# Mutating a nanobody against a Dokdonia carboxypeptidase regulatory-like domain

The surface covered by this nanobody combined β-strands and neighbouring loops of a carboxypeptidase regulatory-like domain-containing protein from Dokdonia. The strands presented charged and polar side chains, while the loops were richer in small and hydrophobic ones. All structures were computed, and each effect came from comparing predicted interfaces rather than from measurement.

Target: MRILFAIVCCAFLMSCGSDDGGETVEPVVCPTVTLAGFEIRVVNATNGNPLSGVMITAREGNIFEEVLAEVAATPGTYQGVFEREGSYVLVVELDGFQTVVTDAITVGRLNDECETLDTQNLSFSLSEL

Starting nanobody: QVQLVESGGGLVQAGGSLRLSCAASGITLSTDPVGWYRQAPGKERELVAGIYGSFGDTYYADSVKGRFTISRDNAKNTVYLQMNSLKPEDTAVYYCAADRFYSGRERYWGQGTQVTVSS

In silico complex, binder last:
């Protein structure tokens, strides 16, 4: 008595769907872009509207101080501290609003092949005095 | 060298739509802010819409909220302004502008594209 079961082919046909023969992995090319340490949005806590004219000062101890620039194309947003790692306190001030002073905020670099600056994207809601 | 080239302007009837394009070179859209401005005859240039930052924060003037949409394609280094429900008051020369902060506060303007909305 002879019973022959041909069990097969599925593994061979399914193998055609995997492709690991093409070596097309490109090397990482590190861009030379210049990144801000801070990208900041400030809104009125009452109505959510963007607040223009805010003075935002980034300070690292007594060794560094920068007033961030308002982004003209998107009023109520601010940027600065380009390509500088550090631990910063932000002071957020606008006449007629409560001042915000932050805890220390670290601007570091990502653990990637390019050590990309880890831009801090922050939002503040200011309360009217 | 920064270059900004607007296109897509033209004549359109009220209620119609246009899509403006700003092709940029010498800037990085993921980091450099871009705004659309307009200037009607006898008026000052005004900011209409802007886009900025890693997350693509946007701004719209009150006069265009809900009708205009700014967007960007970072791979093509191009910013778009989709203008819907156009009104005769939207008639102007439209400019894109880019800001570069790293080496100082420098703004670069395109040549402009005319948009004319007939009633």
């Amino acid at each position: 008595m002879r019973i022959l079961f041909a069990i097969v082919c599925c593994a061979f046909l399914m193998s055609c769907g995997s492709d690991d023969g093409g070596e097309t992995v490109e090397p990482v090319v590190c861009p030379t872009v210049t990144l801000a340490g801070f990208e900041i949005r400030v809104v009125n806590a009452t109505n959510g509207n963007p607040l223009s004219g805010v003075m935002i000062t980034a300070r690292e101890g007594n060794i560094f101080e920068e007033v961030l620039a308002e982004v003209a194309a998107t009023p109520g947003t601010y940027q600065g501290v380009f390509e500088r790692e550090g631990s910063y306190v932000l002071v957020v001030e606008l006449d007629g609003f409560q001042t915000v002073v932050t805890d220390a905020i670290t601007v570091g670099r990502l653990n990637d092949e390019c050590e990309t600056l880890d831009t801090q994207n922050l939002s503040f809601s200011l309360s009217e005095l | 060298q920064v270059q900004l080239v607007e296109s897509g302007g033209g004549l359109v009837q009220a209620g119609g739509s246009l899509r403006l394009s700003c092709a940029a070179s010498g800037i990085t859209l993921s980091t450099d802010p871009v705004g659309w401005y307009r200037q009607a005859p006898g008026k000052e240039r005004e900011l209409v819409a802007g886009i900025y930052g890693s997350f693509g924060d946007t701004y719209y003037a009150d006069s265009v909220k809900g009708r205009f949409t700014i967007s960007r394609d970072n791979a093509k280094n191009t910013v778009y302004l989709q203008m819907n429900s156009l009104k005769p008051e939207d008639t102007a020369v439209y400019y894109c502008a880019a800001d570069r902060f790293y080496s100082g506060r420098e703004r670069y303007w395109g040549q402009g594209t005319q948009v004319t909305v007939s009633s």

Numbering runs sequentially along each chain, without an antibody scheme.

## Step 1: Y59E

The binder's Tyr59, in CDR2, packed against target Thr74 and Pro75. With Y59E, the starting design was predicted to remain by far the better binder. The variant could not be placed confidently on the target. A charged carboxylate was probably a poor substitute for a ring resting on proline.

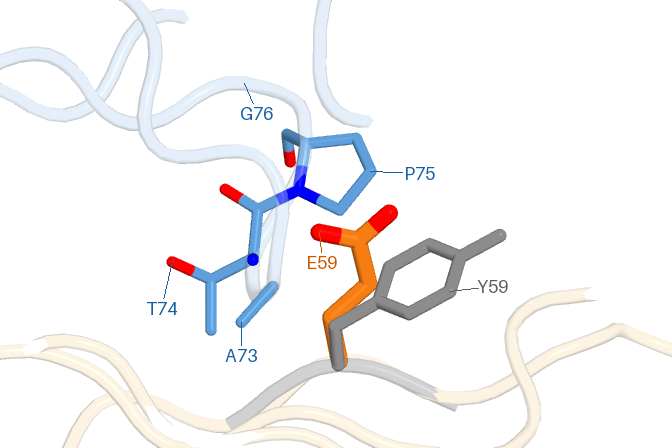
Y59E, laid onto the earlier pose beside target Thr74 and Pro75, with the old side chain gray, the new one orange and target residues blue. In every panel, a dashed line is a polar contact in that particular model; the text goes by what most predictions agree on, which may be fewer bonds.

## Step 2: Y52W and R105H

Binder Tyr52 (CDR2) lay against target Glu39, Val71, Thr74, Thr77 and Gln79, while Arg105 (CDR3) grazed target Ala69. For this variant, predicted binding deteriorated. Trp52 lost Thr74, His105 made no lasting contact, and binder Thr28 and Phe101 left target Val33 and Val71, respectively. The larger ring may have displaced the binder, although either mutation could have been responsible.

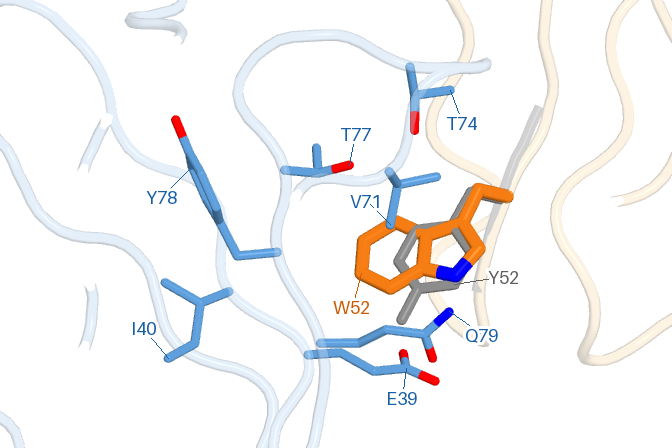
Y52W among target Glu39, Val71, Thr74, Thr77 and Gln79.

## Step 3: Y52Q

Y52Q alone replaced the same broadly packed tyrosine. It was predicted to enhance affinity and was carried forward. Gln52 retained target Val71 and Thr74 and hydrogen-bonded to Gln79, while binder Phe55 gained target Thr119. A slimmer, flexible amide plausibly suited this partly polar patch better than a ring.

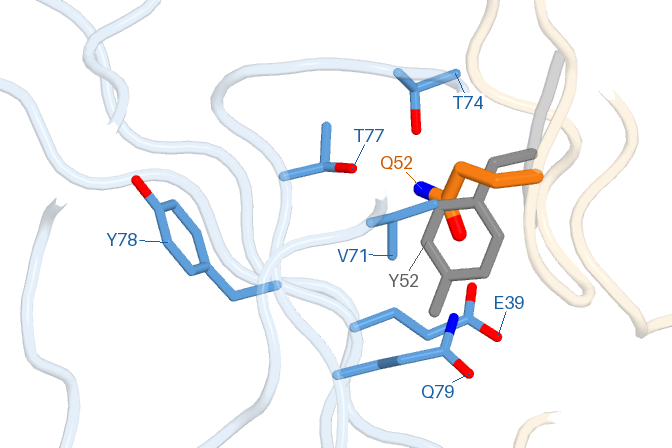
Y52Q with target Glu39, Val71, Thr74, Thr77 and Gln79.

## Step 4: T31L and F55N

Binder Thr31 (CDR1) touched target Leu35, and Phe55 (CDR2) covered target Thr119 and Asn121. With both mutations, modelled recognition deteriorated sharply. Leu31 added Val33, Asn55 hydrogen-bonded to Asn121, and binder Gln52 traded Val71 for a hydrogen bond to Thr77. However, binder Ser54 lost its backbone hydrogen bond to Glu39, and Tyr102 left Phe82. The new polar contacts may not have repaid the loss of the phenyl ring, but neither mutation was isolated.

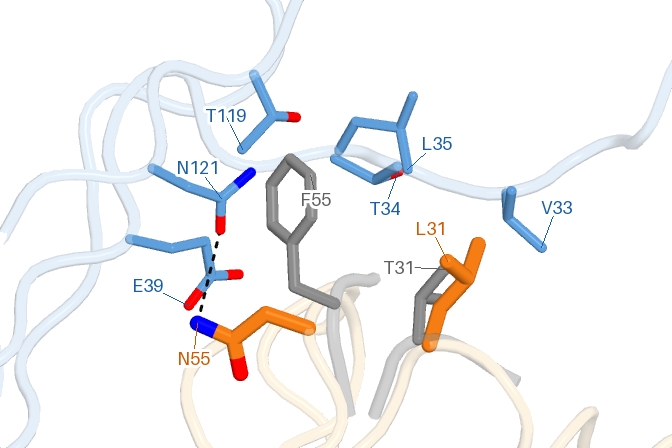
F55N and T31L near target Val33, Leu35, Thr119 and Asn121.

## Step 5: G53L and Y102S

Binder Gly53 (CDR2) brushed target Glu39 and Gln79, and Tyr102 (CDR3) rested on target Thr34 and Phe82. The pair was predicted to disfavor binding. Leu53 found no stable partner, whereas Ser102 kept both of the tyrosine's. Strain at the former glycine or a smaller packing surface at 102 might have been the cause.

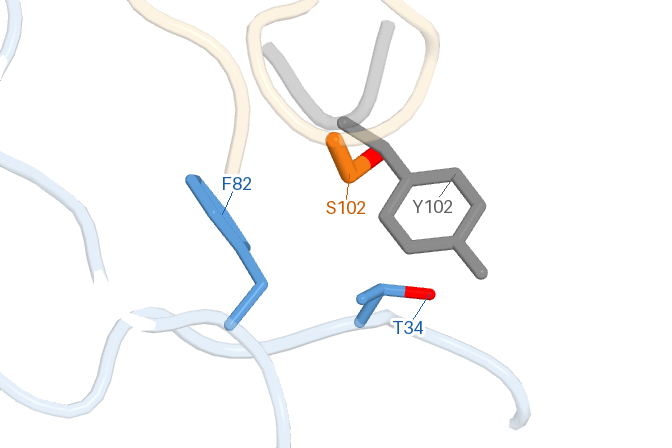
Y102S beside target Thr34 and Phe82.

## Step 6: D57I

Binder Asp57 (CDR2) formed a salt bridge with target Arg41. Against the best design so far, the prediction for D57I was far worse. No reliable binding orientation emerged. Isoleucine cannot pair with arginine's charge, suggesting that the bridge anchored CDR2.

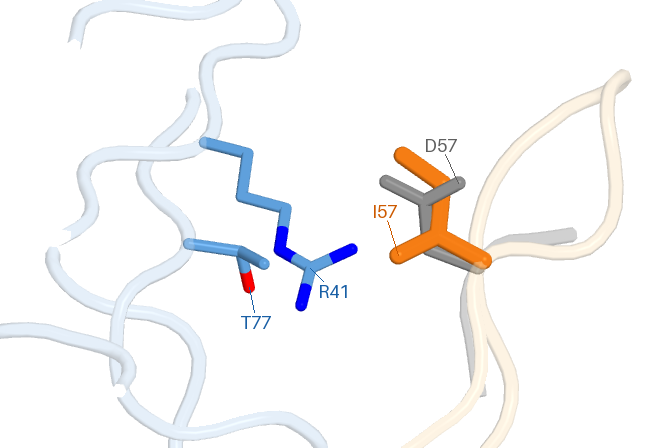
D57I near target Arg41 and Thr77.

## Step 7: Y59R

Y59R put arginine in place of the binder ring lying on target Thr74 and Pro75. The best design so far was expected to remain much the better binder. The variant's placement was uncertain. Since both charges had fared badly here, the missing tyrosine probably mattered more than the sign of the charge.

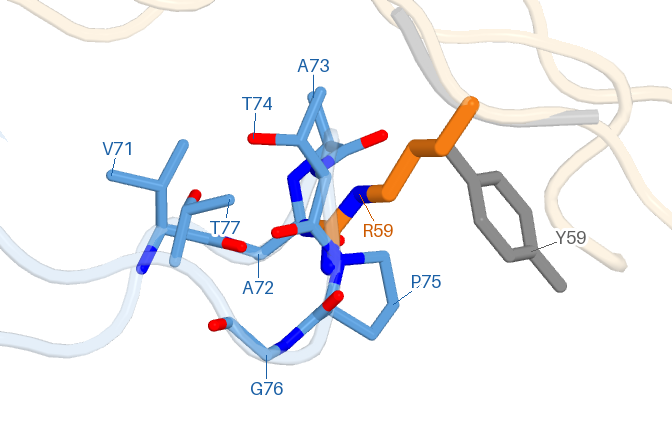
Y59R, laid onto the earlier pose, beside target Thr74 and Pro75.

## Step 8: G53A

G53A added a methyl group where the binder's glycine skimmed target Glu39 and Gln79. Binding was computed to weaken. Ala53 kept the same faint contacts and binder Thr31 gained target Val33, so contacts did not explain the decline. The loop may have needed glycine's backbone freedom.

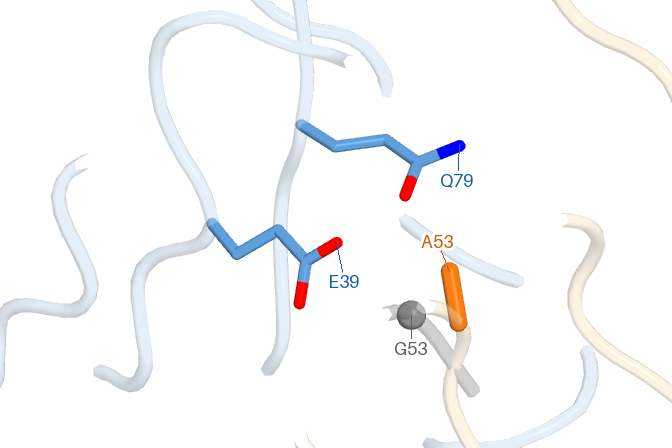
G53A next to target Glu39 and Gln79.

## Step 9: S30W and D99I

Binder Ser30 (CDR1) and Asp99 (CDR3) only just reached target Val33 and Ala72, respectively. Together, the mutations were predicted to reduce affinity greatly. The model found no convincing complex. Either hydrophobic replacement might have crowded the interface or reshaped its own loop.

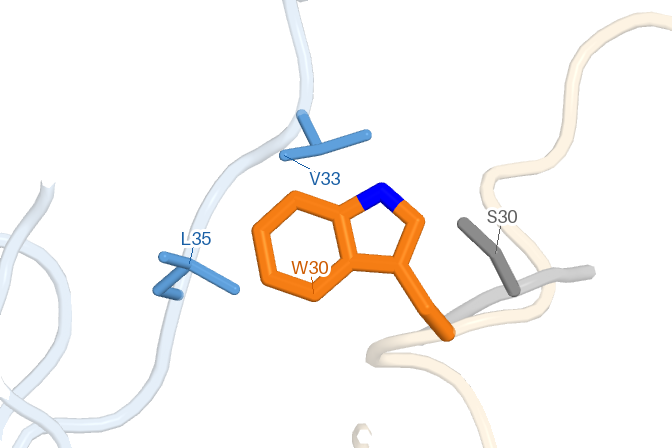
S30W, laid onto the earlier pose, near target Val33 and Leu35.

## Step 10: I51V and Y102F

Binder Ile51 (CDR2) grazed target Thr74, and Tyr102 packed on target Thr34 and Phe82. With these mutations, predicted recognition fell steeply. Val51 still grazed Thr74, but Phe102 left Thr34 for Val71 and Gln79 while keeping Phe82. Binder Phe101 lost Phe82, and Thr31 gained Val33. Removing the hydroxyl may have let CDR3 settle differently, though I51V could also have contributed.

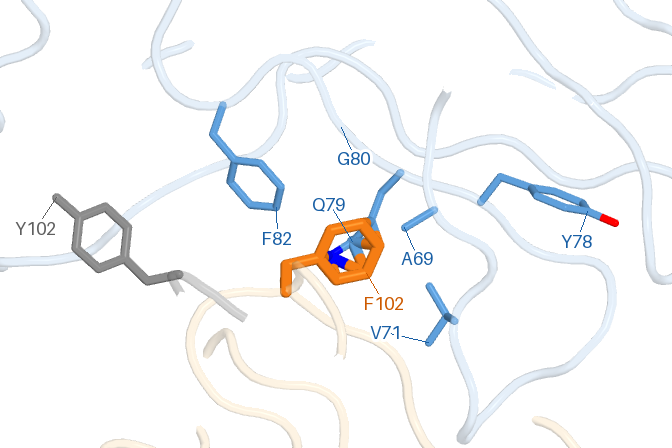
Y102F near target Val71, Gln79 and Phe82, with the old binder laid onto the new pose.

## Step 11: Q52F and G53L

Binder Gln52 touched target Val71 and Thr74 and hydrogen-bonded to Gln79, while Gly53 lay lightly against Glu39 and Gln79. In the model, the pair strongly disfavored binding. No trustworthy arrangement was found. Restoring a ring at 52 and filling the glycine position plausibly overcrowded CDR2.

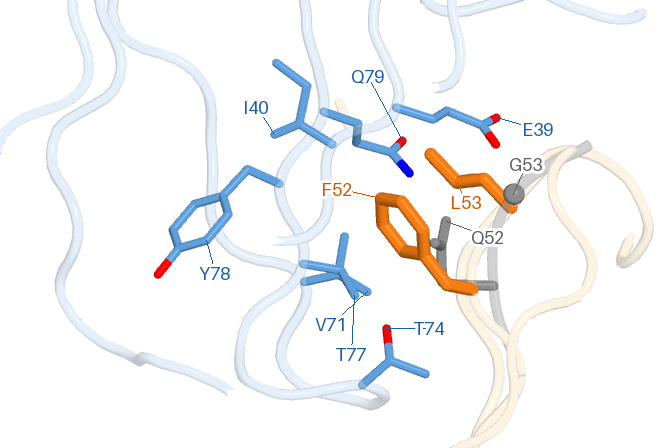
Q52F and G53L, laid onto the earlier pose, among target Glu39, Val71, Thr74 and Gln79.

## Step 12: G53L and Y102R

These mutations replaced the binder glycine near target Glu39 and Gln79 and the tyrosine on target Thr34 and Phe82. The variant was predicted to be far worse than the best design so far. Leu53 had no persistent contact, and Arg102 merely brushed Thr34. Binder Gln52 gained a hydrogen bond to Thr77, but Ser54 lost its backbone bond to Glu39. The drop exceeded that in step 5, which shared G53L, suggesting that arginine suited this site less than serine did.

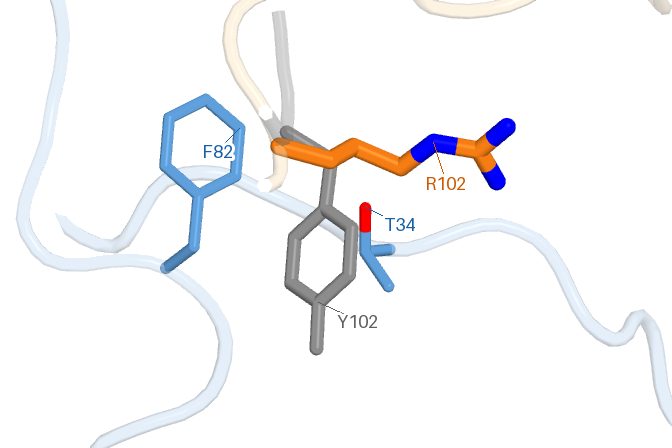
Y102R beside target Thr34 and Phe82.

## Step 13: S54Q and F101I

Binder Ser54 (CDR2) hydrogen-bonded to target Glu39, and Phe101 (CDR3) then touched only target Phe82. The variant was predicted to outperform the best design so far, and both mutations were kept. Gln54 preserved the backbone bond to Glu39, packed on Leu35 and hydrogen-bonded to Thr119. Ile101 met Val71, Gln79 and Phe82. Longer polar reach, a closer aliphatic fit or both may have helped.

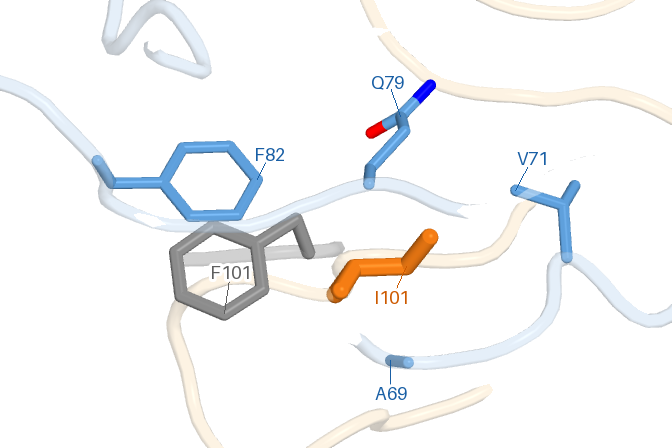
F101I among target Ala69, Val71, Gln79 and Phe82.

## Step 14: G35A and Y59F

Binder Gly35 (CDR1) scarcely touched target Ala73, and Tyr59 covered target Thr74 and Pro75. For this variant, computed binding deteriorated greatly. Ala35 packed on Ala73, and Phe59 retained only Pro75. Binder Leu47 lost Ala73, Gln54 lost Leu35, and Phe55 lost a backbone hydrogen bond to Glu39. The added methyl may have pushed the target loop away, or the tyrosine hydroxyl may have been needed.

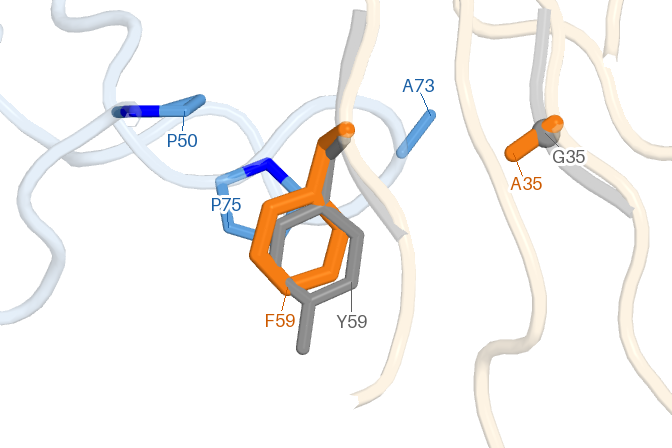
Y59F and G35A near target Ala73 and Pro75, with the old binder laid onto the new pose.

## Step 15: D32L and R105Y

Neither binder Asp32 (CDR1) nor Arg105 (CDR3) held a steady contact with the target. The pair was predicted to enhance affinity and was retained. Leu32 remained without a partner, but Tyr105 packed on target Ala69 and hydrogen-bonded to the Ala72 backbone. Binder Gln52 lost Val71 and its bond to Gln79, and Gln54 lost Leu35. Tyrosine's new foothold was the likelier explanation, although removing an aspartate near this acidic target might also have helped.

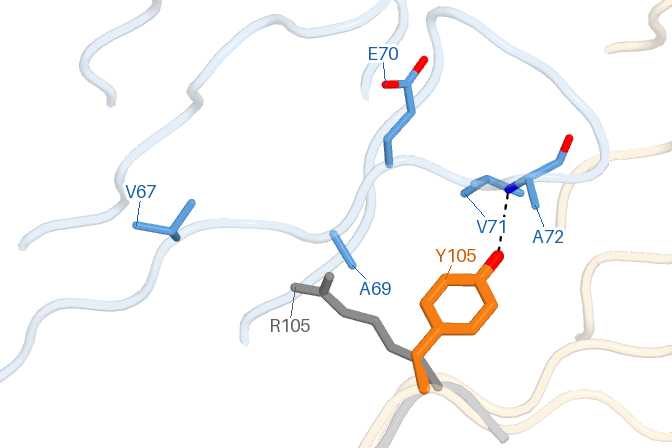
R105Y beside target Ala69 and Ala72.

## What the predictions favor

The best design overall carried D32L, Y52Q, S54Q, F101I and R105Y. It had a confidently modelled interface and was predicted to bind far better than the starting nanobody.

Final nanobody: QVQLVESGGGLVQAGGSLRLSCAASGITLSTLPVGWYRQAPGKERELVAGIQGQFGDTYYADSVKGRFTISRDNAKNTVYLQMNSLKPEDTAVYYCAADRIYSGYERYWGQGTQVTVSS

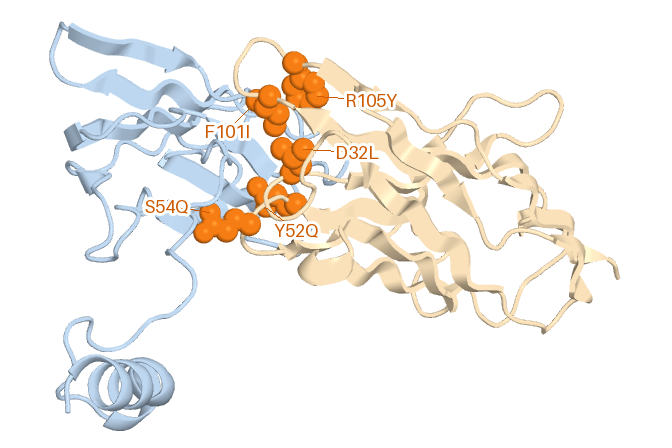
The final complex, with the target pale blue, the binder pale orange and side chains differing from the start as orange spheres.

Single mutations gave the clearest guidance, all in the binder's CDR2. The predictions favored an acidic residue at 57 facing target Arg41, tyrosine at 59 over target Thr74 and Pro75, glycine at 53, and glutamine rather than a ring at 52.

Paired mutations gave more tentative support to binder Gln54 and Phe55 around target Glu39 and Thr119, Ile101 and Tyr102 against target Phe82, and Tyr105 beside target Ala69 and Ala72. Binder Thr28, Thr31, Pro33 and framework Leu47 completed the packing on the target's loops.

The predictions argued against a charge at binder position 59, any side chain at 53 and loss of the salt bridge. Extra bulk at barely contacting positions also tended to accompany weaker predicted binding.